Engineer: The target is an SCP2 domain-containing protein from Chloroflexota: MAIFNSADHLYSILHLVFEEVRAVPEQIETFTHSNLVIRIRTLEPEAEILLDGRQPPLEVFYGERPGKANLEITLPANLLHAIWLGEERASNAFFSGKIKTKGNFTKAMQLMDLFRECERVYPQIAAKQNLV

The starting nanobody is: QVQLVESGGGLVRTGGSLRLSCAASGSISGSNIFKWYRQAPGLQREWIATILSGGSATYASSVEGRFTGSRENEETVYLYLNNLEPEDTAVYYCEVFLVRENVSYWGQGTQVTVSS

Modelled complex:
Amino acid sequence: MAIFNSADHLYSILHLVFEEVRAVPEQIETFTHSNLVIRIRTLEPEAEILLDGRQPPLEVFYGERPGKANLEITLPANLLHAIWLGEERASNAFFSGKIKTKGNFTKAMQLMDLFRECERVYPQIAAKQNLV
Amino acid sequence: QVQLVESGGGLVRTGGSLRLSCAASGSISGSNIFKWYRQAPGLQREWIATILSGGSATYASSVEGRFTGSRENEETVYLYLNNLEPEDTAVYYCEVFLVRENVSYWGQGTQVTVSS
Repeated sequence: MAIFNSADHLYSILHLVFEEVRAVPEQIETFTHSNLVIRIRTLEPEAEILLDGRQPPLEVFYGERPGKANLEITLPANLLHAIWLGEERASNAFFSGKIKTKGNFTKAMQLMDLFRECERVYPQIAAKQNLV
Repeated sequence: QVQLVESGGGLVRTGGSLRLSCAASGSISGSNIFKWYRQAPGLQREWIATILSGGSATYASSVEGRFTGSRENEETVYLYLNNLEPEDTAVYYCEVFLVRENVSYWGQGTQVTVSS
């Protein structure tokens, strides 16, 4: 059962998440000073976001966007939802092959603090948006 | 380029109600998010409501239960202000965030004055 009805639905929810994450910039400094550009693609729905870690404040772009990213991550949208709810460990999903990566995988560590902040704020947002 | 126009402000007695509207000039396609803010004299601007493309709304605790946001269509939202108190006196602003364009536009604001 798909949690997100469309790419636009997903983008709206992600915007709420990243607005809250951006509000405490010191908690994501590892990423915003990493000089990394990371693309995340989802399946079901198909969607794409670009996370710009080259300078604060965090910028996020929604929708297909040309150009290279230092790391590209592809996963089902429901898996992203489960990971940010704490119902699935990202490491388990990665090692089981549910998360596909392209690019310099060692750079994924610099995304960890950003995802931890997403996990902190997402459950309340998801509850308010009737996704749980 | 998008321009937002707020309207519906005015003078109202304590306990009264108002409906504010925010309308975008021109078509805004795709996903967008409207937000309402207010700014009382000498204070910082305060977020009060967010309205998603699907019409779902969230509110600041200071107004929850008294204010209701709704969406008429992709270009127009409302904010219903009920049980108004003098502390609600402020200029009310709307913002629209165009998700795919990653850009926001702001209105000029509409004054709400609540008399005792």

Analyst: All structures and binding outcomes here are predicted, not measured.

Engineer: Numbering each chain sequentially, binder Ile33 in CDR1 rests against target Ser12 and His15. After Ile33Ser, does the nanobody bind more or less avidly?

Analyst: Less avidly, the prediction suggests. No reliable pose emerges, perhaps because serine is too small and polar to cover that stretch of helix.

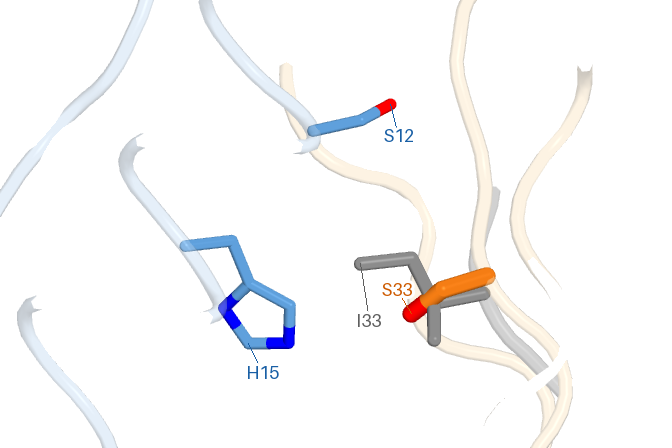
Ile33Ser beside target Ser12 and His15, with the old side chain gray, the new orange and target residues blue. Here and below, any dashes link polar atoms that lie close in one sampled model; some don't hold up in repeat predictions, and the text doesn't count them.

Engineer: Binder Arg100 in CDR3 forms a salt bridge with target Asp8. Is the Arg100Glu mutant a weaker or stronger partner?

Analyst: Weaker in the prediction, with its placement uncertain. Reversing the charge probably turns attraction to Asp8 into repulsion.

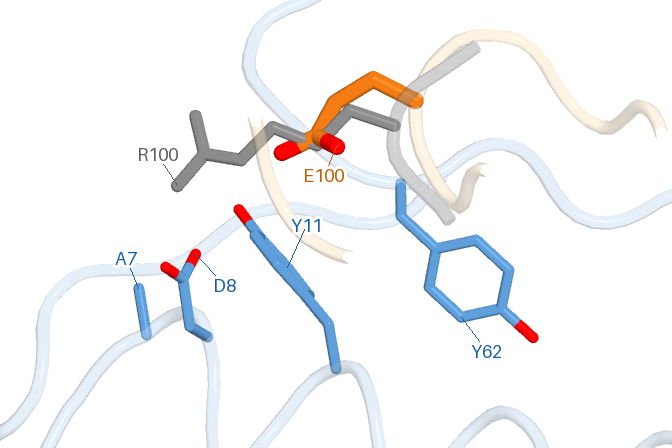
Arg100Glu near target Asp8, Tyr11 and Tyr62.

Engineer: Binder Phe97 in CDR3 lies against target His15. How would binding shift with Phe97Lys?

Analyst: Predicted binding would hardly shift, so the start remains the running best. Lysine still meets His15, but the pose moves. Binder Val99 reaches His15 and Ser31 switches its hydrogen bond from target Ser12 to Asp8, while binder Lys35 and Arg100 lose their salt bridges and Glu74 nears the like-charged Asp8. Gains and losses may cancel.

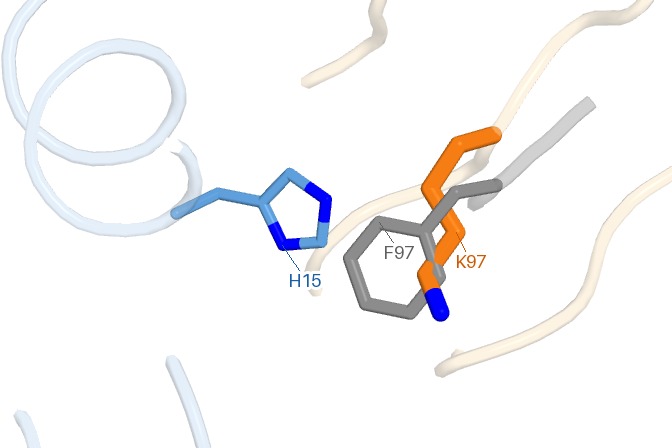
Phe97Lys beside target His15.

Engineer: Predict the direction in which Phe97Tyr, at that same contact, shifts affinity.

Analyst: Downward; computed affinity drops, and no dependable pose remains. The added hydroxyl may fit poorly on a rigid ring, whereas flexible lysine can adjust.

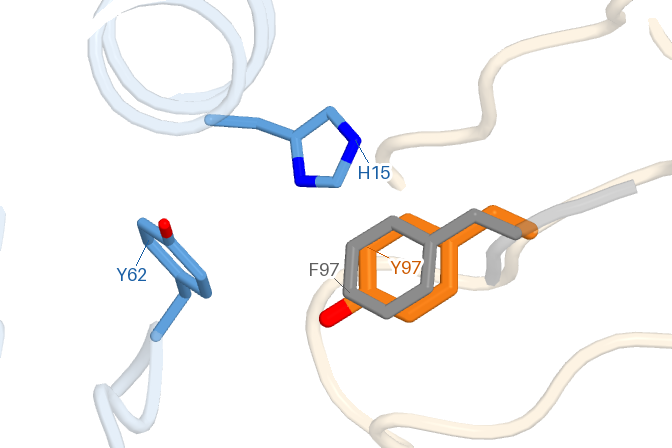
Phe97Tyr near target His15 and Tyr62.

Engineer: Binder Ala57 in CDR2 has no lasting target contact. Is Ala57Gly likely to hurt the interaction?

Analyst: No, the modelled interaction stays about the same. Glycine grazes target Gln129 and binder Lys35 gains a hydrogen bond to target His15, but the mutation is not kept.

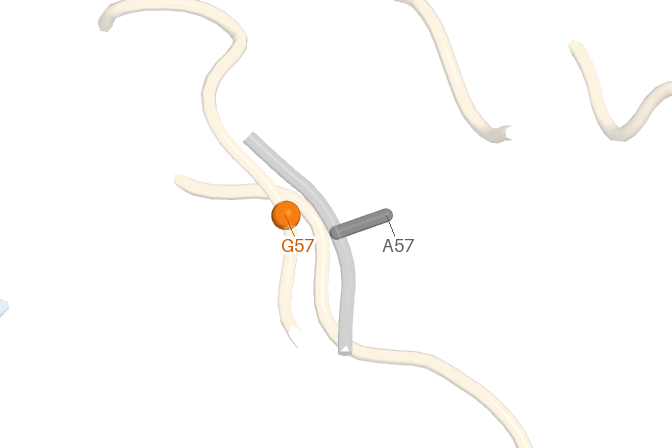
Ala57Gly, with no target residue close enough to draw.

Engineer: Binder Gly54 in CDR2 also lacks a steady partner. What happens to binding with Gly54Pro?

Analyst: Predicted binding improves, making this the running best. Proline nestles against target Asp8 and His9. Binder Leu52 now meets target Ser12, and binder Ser53 and Ser56 gain backbone hydrogen bonds with Ser12 and Gln129, respectively. The ring plausibly adds contact surface while stiffening the loop in a useful shape.

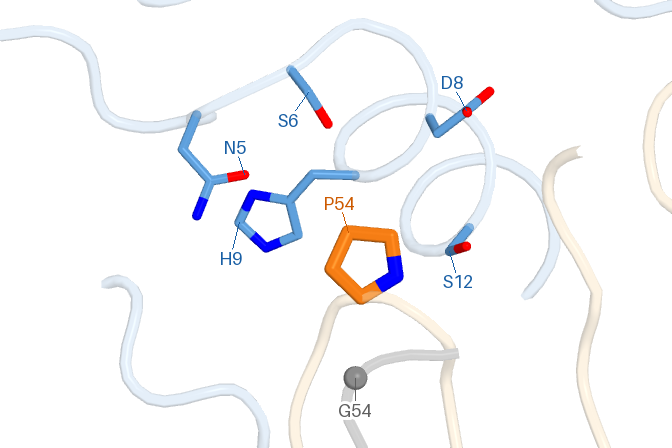
Gly54Pro near target Asp8, His9 and Ser12.

Engineer: In CDR2, Gly55 brushes target Gln129 and Thr58 leans on target Lys128. After Gly55Ser/Thr58Ser, does the nanobody bind more or less avidly?

Analyst: Less avidly, by prediction. Neither serine holds a contact. Binder Leu52 leaves target Leu16, Pro54 leaves target Asp8, and Ser53 loses its bond to target Ser12. The loop may be rearranging, though neither mutation can be blamed alone.

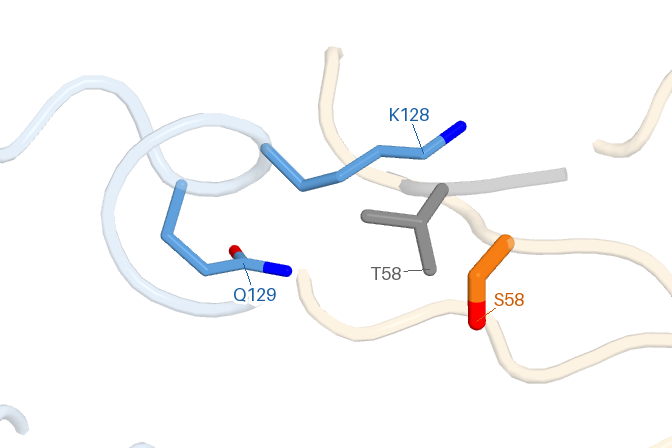
Thr58Ser near target Lys128 and Gln129.

Engineer: Binder Leu52 touches target Ser12 and Leu16, while Pro54 covers target Asp8 and His9. Is Leu52Gln/Pro54Glu a weaker or stronger partner?

Analyst: Far weaker in the prediction, without a credible pose. Together, the mutations probably remove nonpolar packing and bring a negative charge toward Asp8.

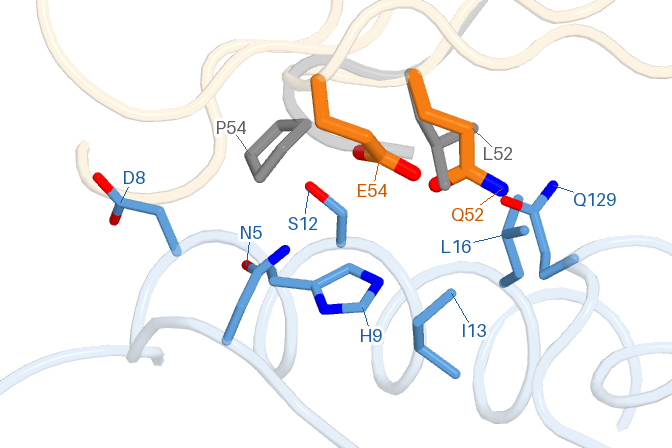
Leu52Gln/Pro54Glu laid onto the earlier design's pose, near target Asp8, His9, Ser12 and Leu16.

Engineer: How would binding shift with Pro54Glu alone, replacing the ring against target Asp8 and His9?

Analyst: It is expected to weaken. Glutamate only skims His9, and hydrogen bonds from binder Ser31 and Ser53 to target Ser12 disappear, as does Ser56's backbone bond to target Gln129. Lost rigidity and charge repulsion may both contribute. The double mutant's larger drop suggests that Leu52 matters too.

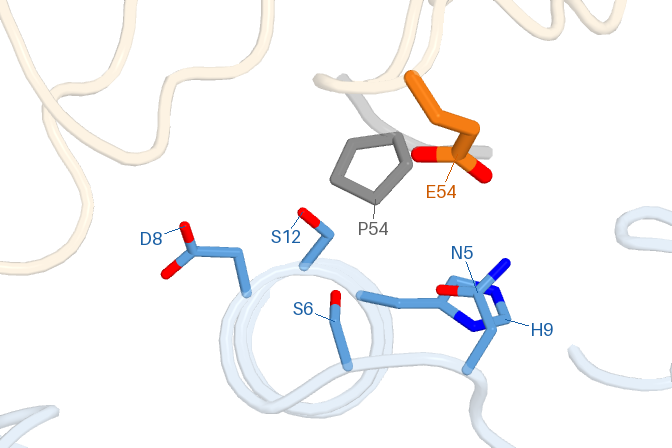
Pro54Glu near target Asp8, His9 and Ser12.

Engineer: Binder Gly55 makes only glancing contact with target Gln129. Predict which way Gly55Leu shifts affinity.

Analyst: Downward; modelled affinity drops. Leucine finds no stable partner, binder Ser31 and Ser53 lose their bonds to target Ser12, and Pro54 comes off target Asp8. Glycine may permit a backbone turn that other residues resist, which would also fit the mutant carrying serine here.

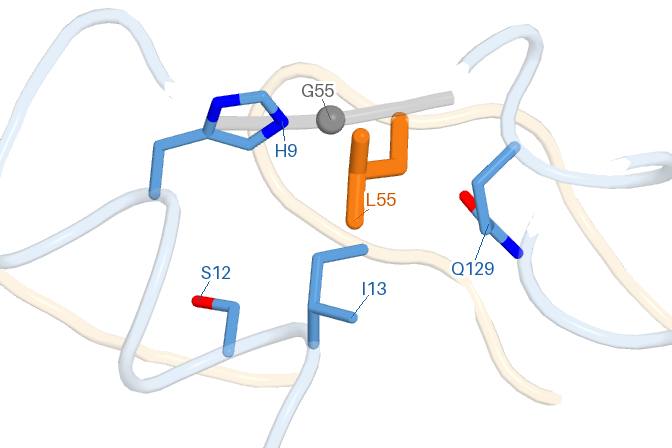
Gly55Leu near target His9, Ser12, Ile13 and Gln129.

Engineer: Binder Pro54 sits on target Asp8 and His9, and Phe97 on target His15. Is Pro54Asn/Phe97Leu likely to hurt the interaction?

Analyst: Yes, it is predicted to hurt badly, leaving no trustworthy pose. Losing proline's constraint is a plausible cause, but leucine's share cannot be separated.

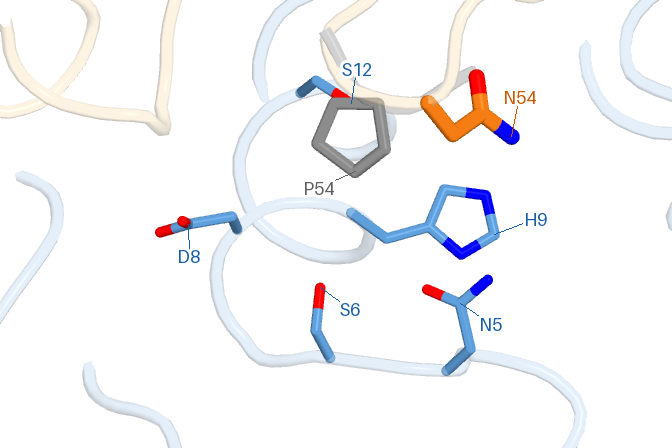
Pro54Asn near target Asp8, His9 and Ser12.

Engineer: Binder Lys35 in CDR1 forms a salt bridge with target Glu19, while Arg100 pairs with target Asp8 and touches Tyr11. What happens with Lys35Gln/Arg100Met?

Analyst: Computed binding deteriorates sharply, and the nanobody has no clear placement. Removing both positive charges probably costs attraction to this acidic surface, although their individual roles are unresolved.

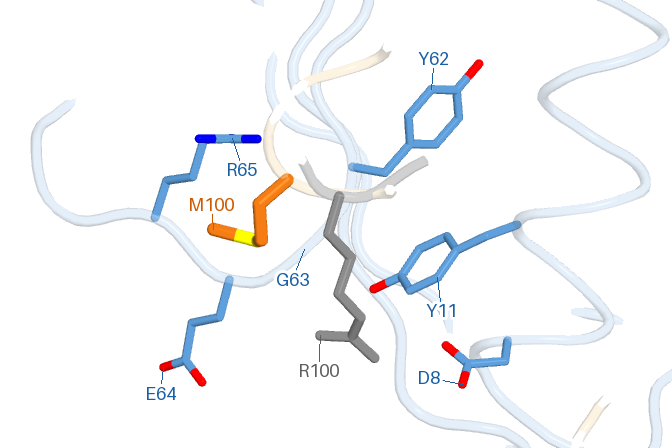
Arg100Met near target Asp8, Tyr11 and Tyr62.

Engineer: In CDR2, Thr50 just reaches target Leu16, and Ser56 has a backbone hydrogen bond with target Gln129. After Thr50Tyr/Ser56Asp, does the nanobody bind more or less avidly?

Analyst: More avidly, the prediction suggests, so both join Pro54 in the running best. Tyr50 settles against Leu16, while Asp56 keeps the backbone bond and adds a hydrogen bond to target Asn130. Binder Lys35 and Tyr59 gain hydrogen bonds to target His15 and Lys128, respectively, though Ser53 loses its bond to target Ser12. The larger ring may fill a gap while the carboxylate extends the polar network; neither earns sole credit.

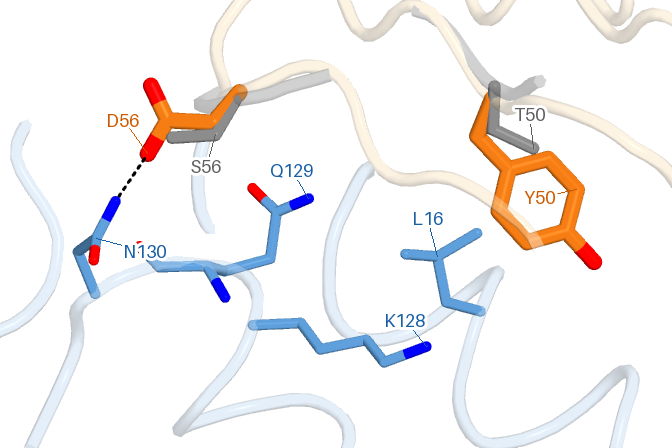
Thr50Tyr/Ser56Asp near target Leu16, Lys128, Gln129 and Asn130.

Engineer: In CDR3, Phe97 contacts target His15, and Val99 contacts target Tyr11 and Tyr62. Is Phe97His/Val99Ile a weaker or stronger partner?

Analyst: Stronger in the prediction, and it becomes the running best. His97 only brushes His15, while Ile99 spans target Ser12, His15 and Tyr62. Binder Ile33 loses its contacts with Ser12 and His15, and Ser31 trades target Ser12 for Asp8. The bulkier Ile99 may take over Ile33's patch, but the gain belongs to the pair of mutations.

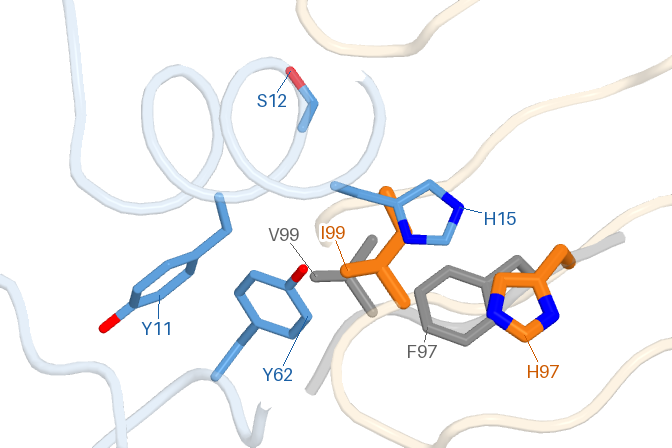
Phe97His/Val99Ile near target Tyr11, Ser12, His15 and Tyr62.

Engineer: Binder Asn102 in CDR3 touches target Phe61 in the starting design but now has no consistent contact. How would binding shift with Asn102Arg?

Analyst: It is expected to strengthen, and the mutation joins the running best. Arginine forms a salt bridge with target Glu59 and lies against Phe61. Its long chain and positive tip seem suited to a strand offering aromatic surface beside an acid.

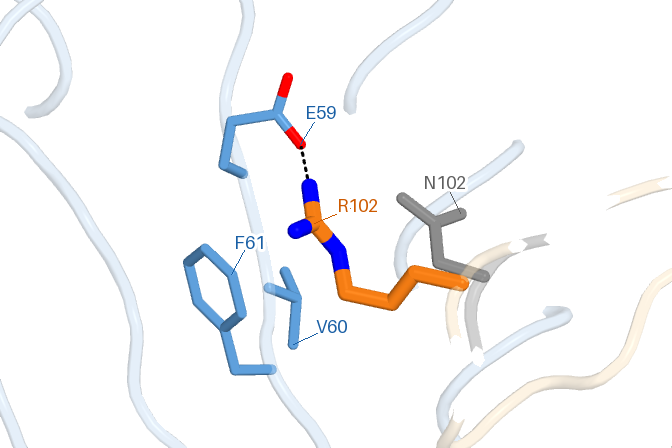
Asn102Arg near target Glu59, Val60 and Phe61.

Engineer: Binder Ser31 in CDR1 hydrogen-bonds to both the backbone and side chain of target Asp8, while Asp56 bonds to target Gln129 and Asn130. Predict which way Ser31Arg/Asp56Pro shifts affinity.

Analyst: Steeply downward in the prediction, with no convincing pose. Arginine may be too bulky for serine's niche, and proline has neither a backbone amide hydrogen nor a polar side chain. Either or both could be responsible.

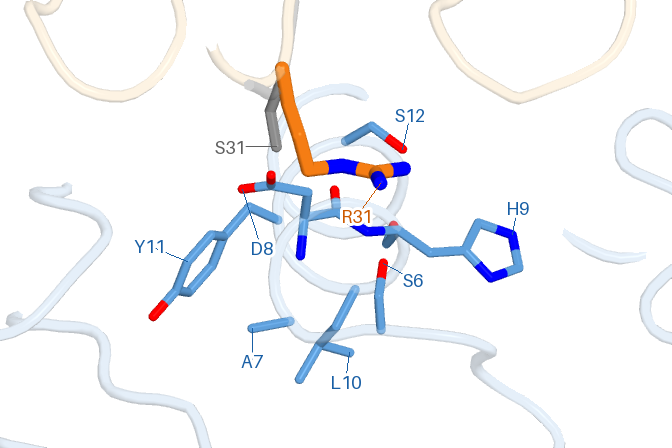
Ser31Arg laid onto the earlier design's pose, near target Asp8, Tyr11 and Ser12.

Engineer: Which design is best overall?

Analyst: The one carrying Thr50Tyr/Gly54Pro/Ser56Asp/Phe97His/Val99Ile/Asn102Arg, which has a confidently modelled interface and far better predicted binding than the start: QVQLVESGGGLVRTGGSLRLSCAASGSISGSNIFKWYRQAPGLQREWIAYILSPGDATYASSVEGRFTGSRENEETVYLYLNNLEPEDTAVYYCEVHLIRERVSYWGQGTQVTVSS

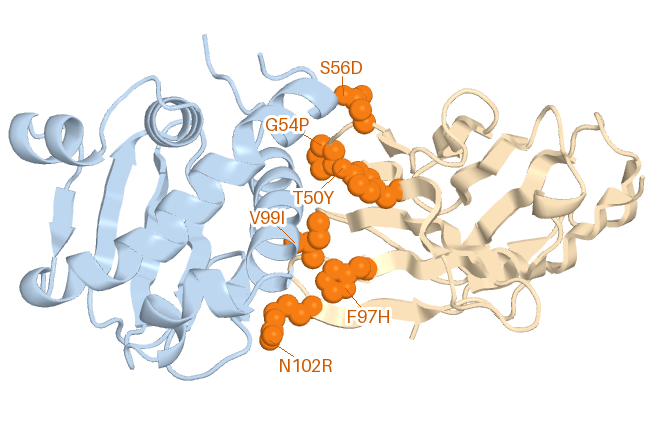
The final complex, with the target pale blue, the binder pale orange and side chains differing from the start as orange spheres.

Engineer: What does this target want from a binder?

Analyst: The predictions favor close coverage of the target helix running from Asp8 to Leu16. On the binder, that means a small hydrogen-bonding serine at 31 for Asp8, rigid proline at 54 against Asp8 and His9, and leucine at 52 with tyrosine at 50 over Leu16. Aspartate at 56 supplies polar links to target Gln129 and Asn130.

In CDR3, they favor nonpolar isoleucine at 99, bridging the helix and target Tyr62, and two long, positive side chains. Arg100 ends up against target Tyr11 and Tyr62 rather than paired with Asp8, while Arg102 engages target Glu59 and Phe61.

They disfavor glutamate at binder positions 54 or 100, replacing Gly55, tyrosine at 97 and, at least in the starting design, serine at 33. Combined mutations also caution against making Leu52 polar, neutralizing Lys35 and Arg100 together, or pairing arginine at 31 with proline at 56.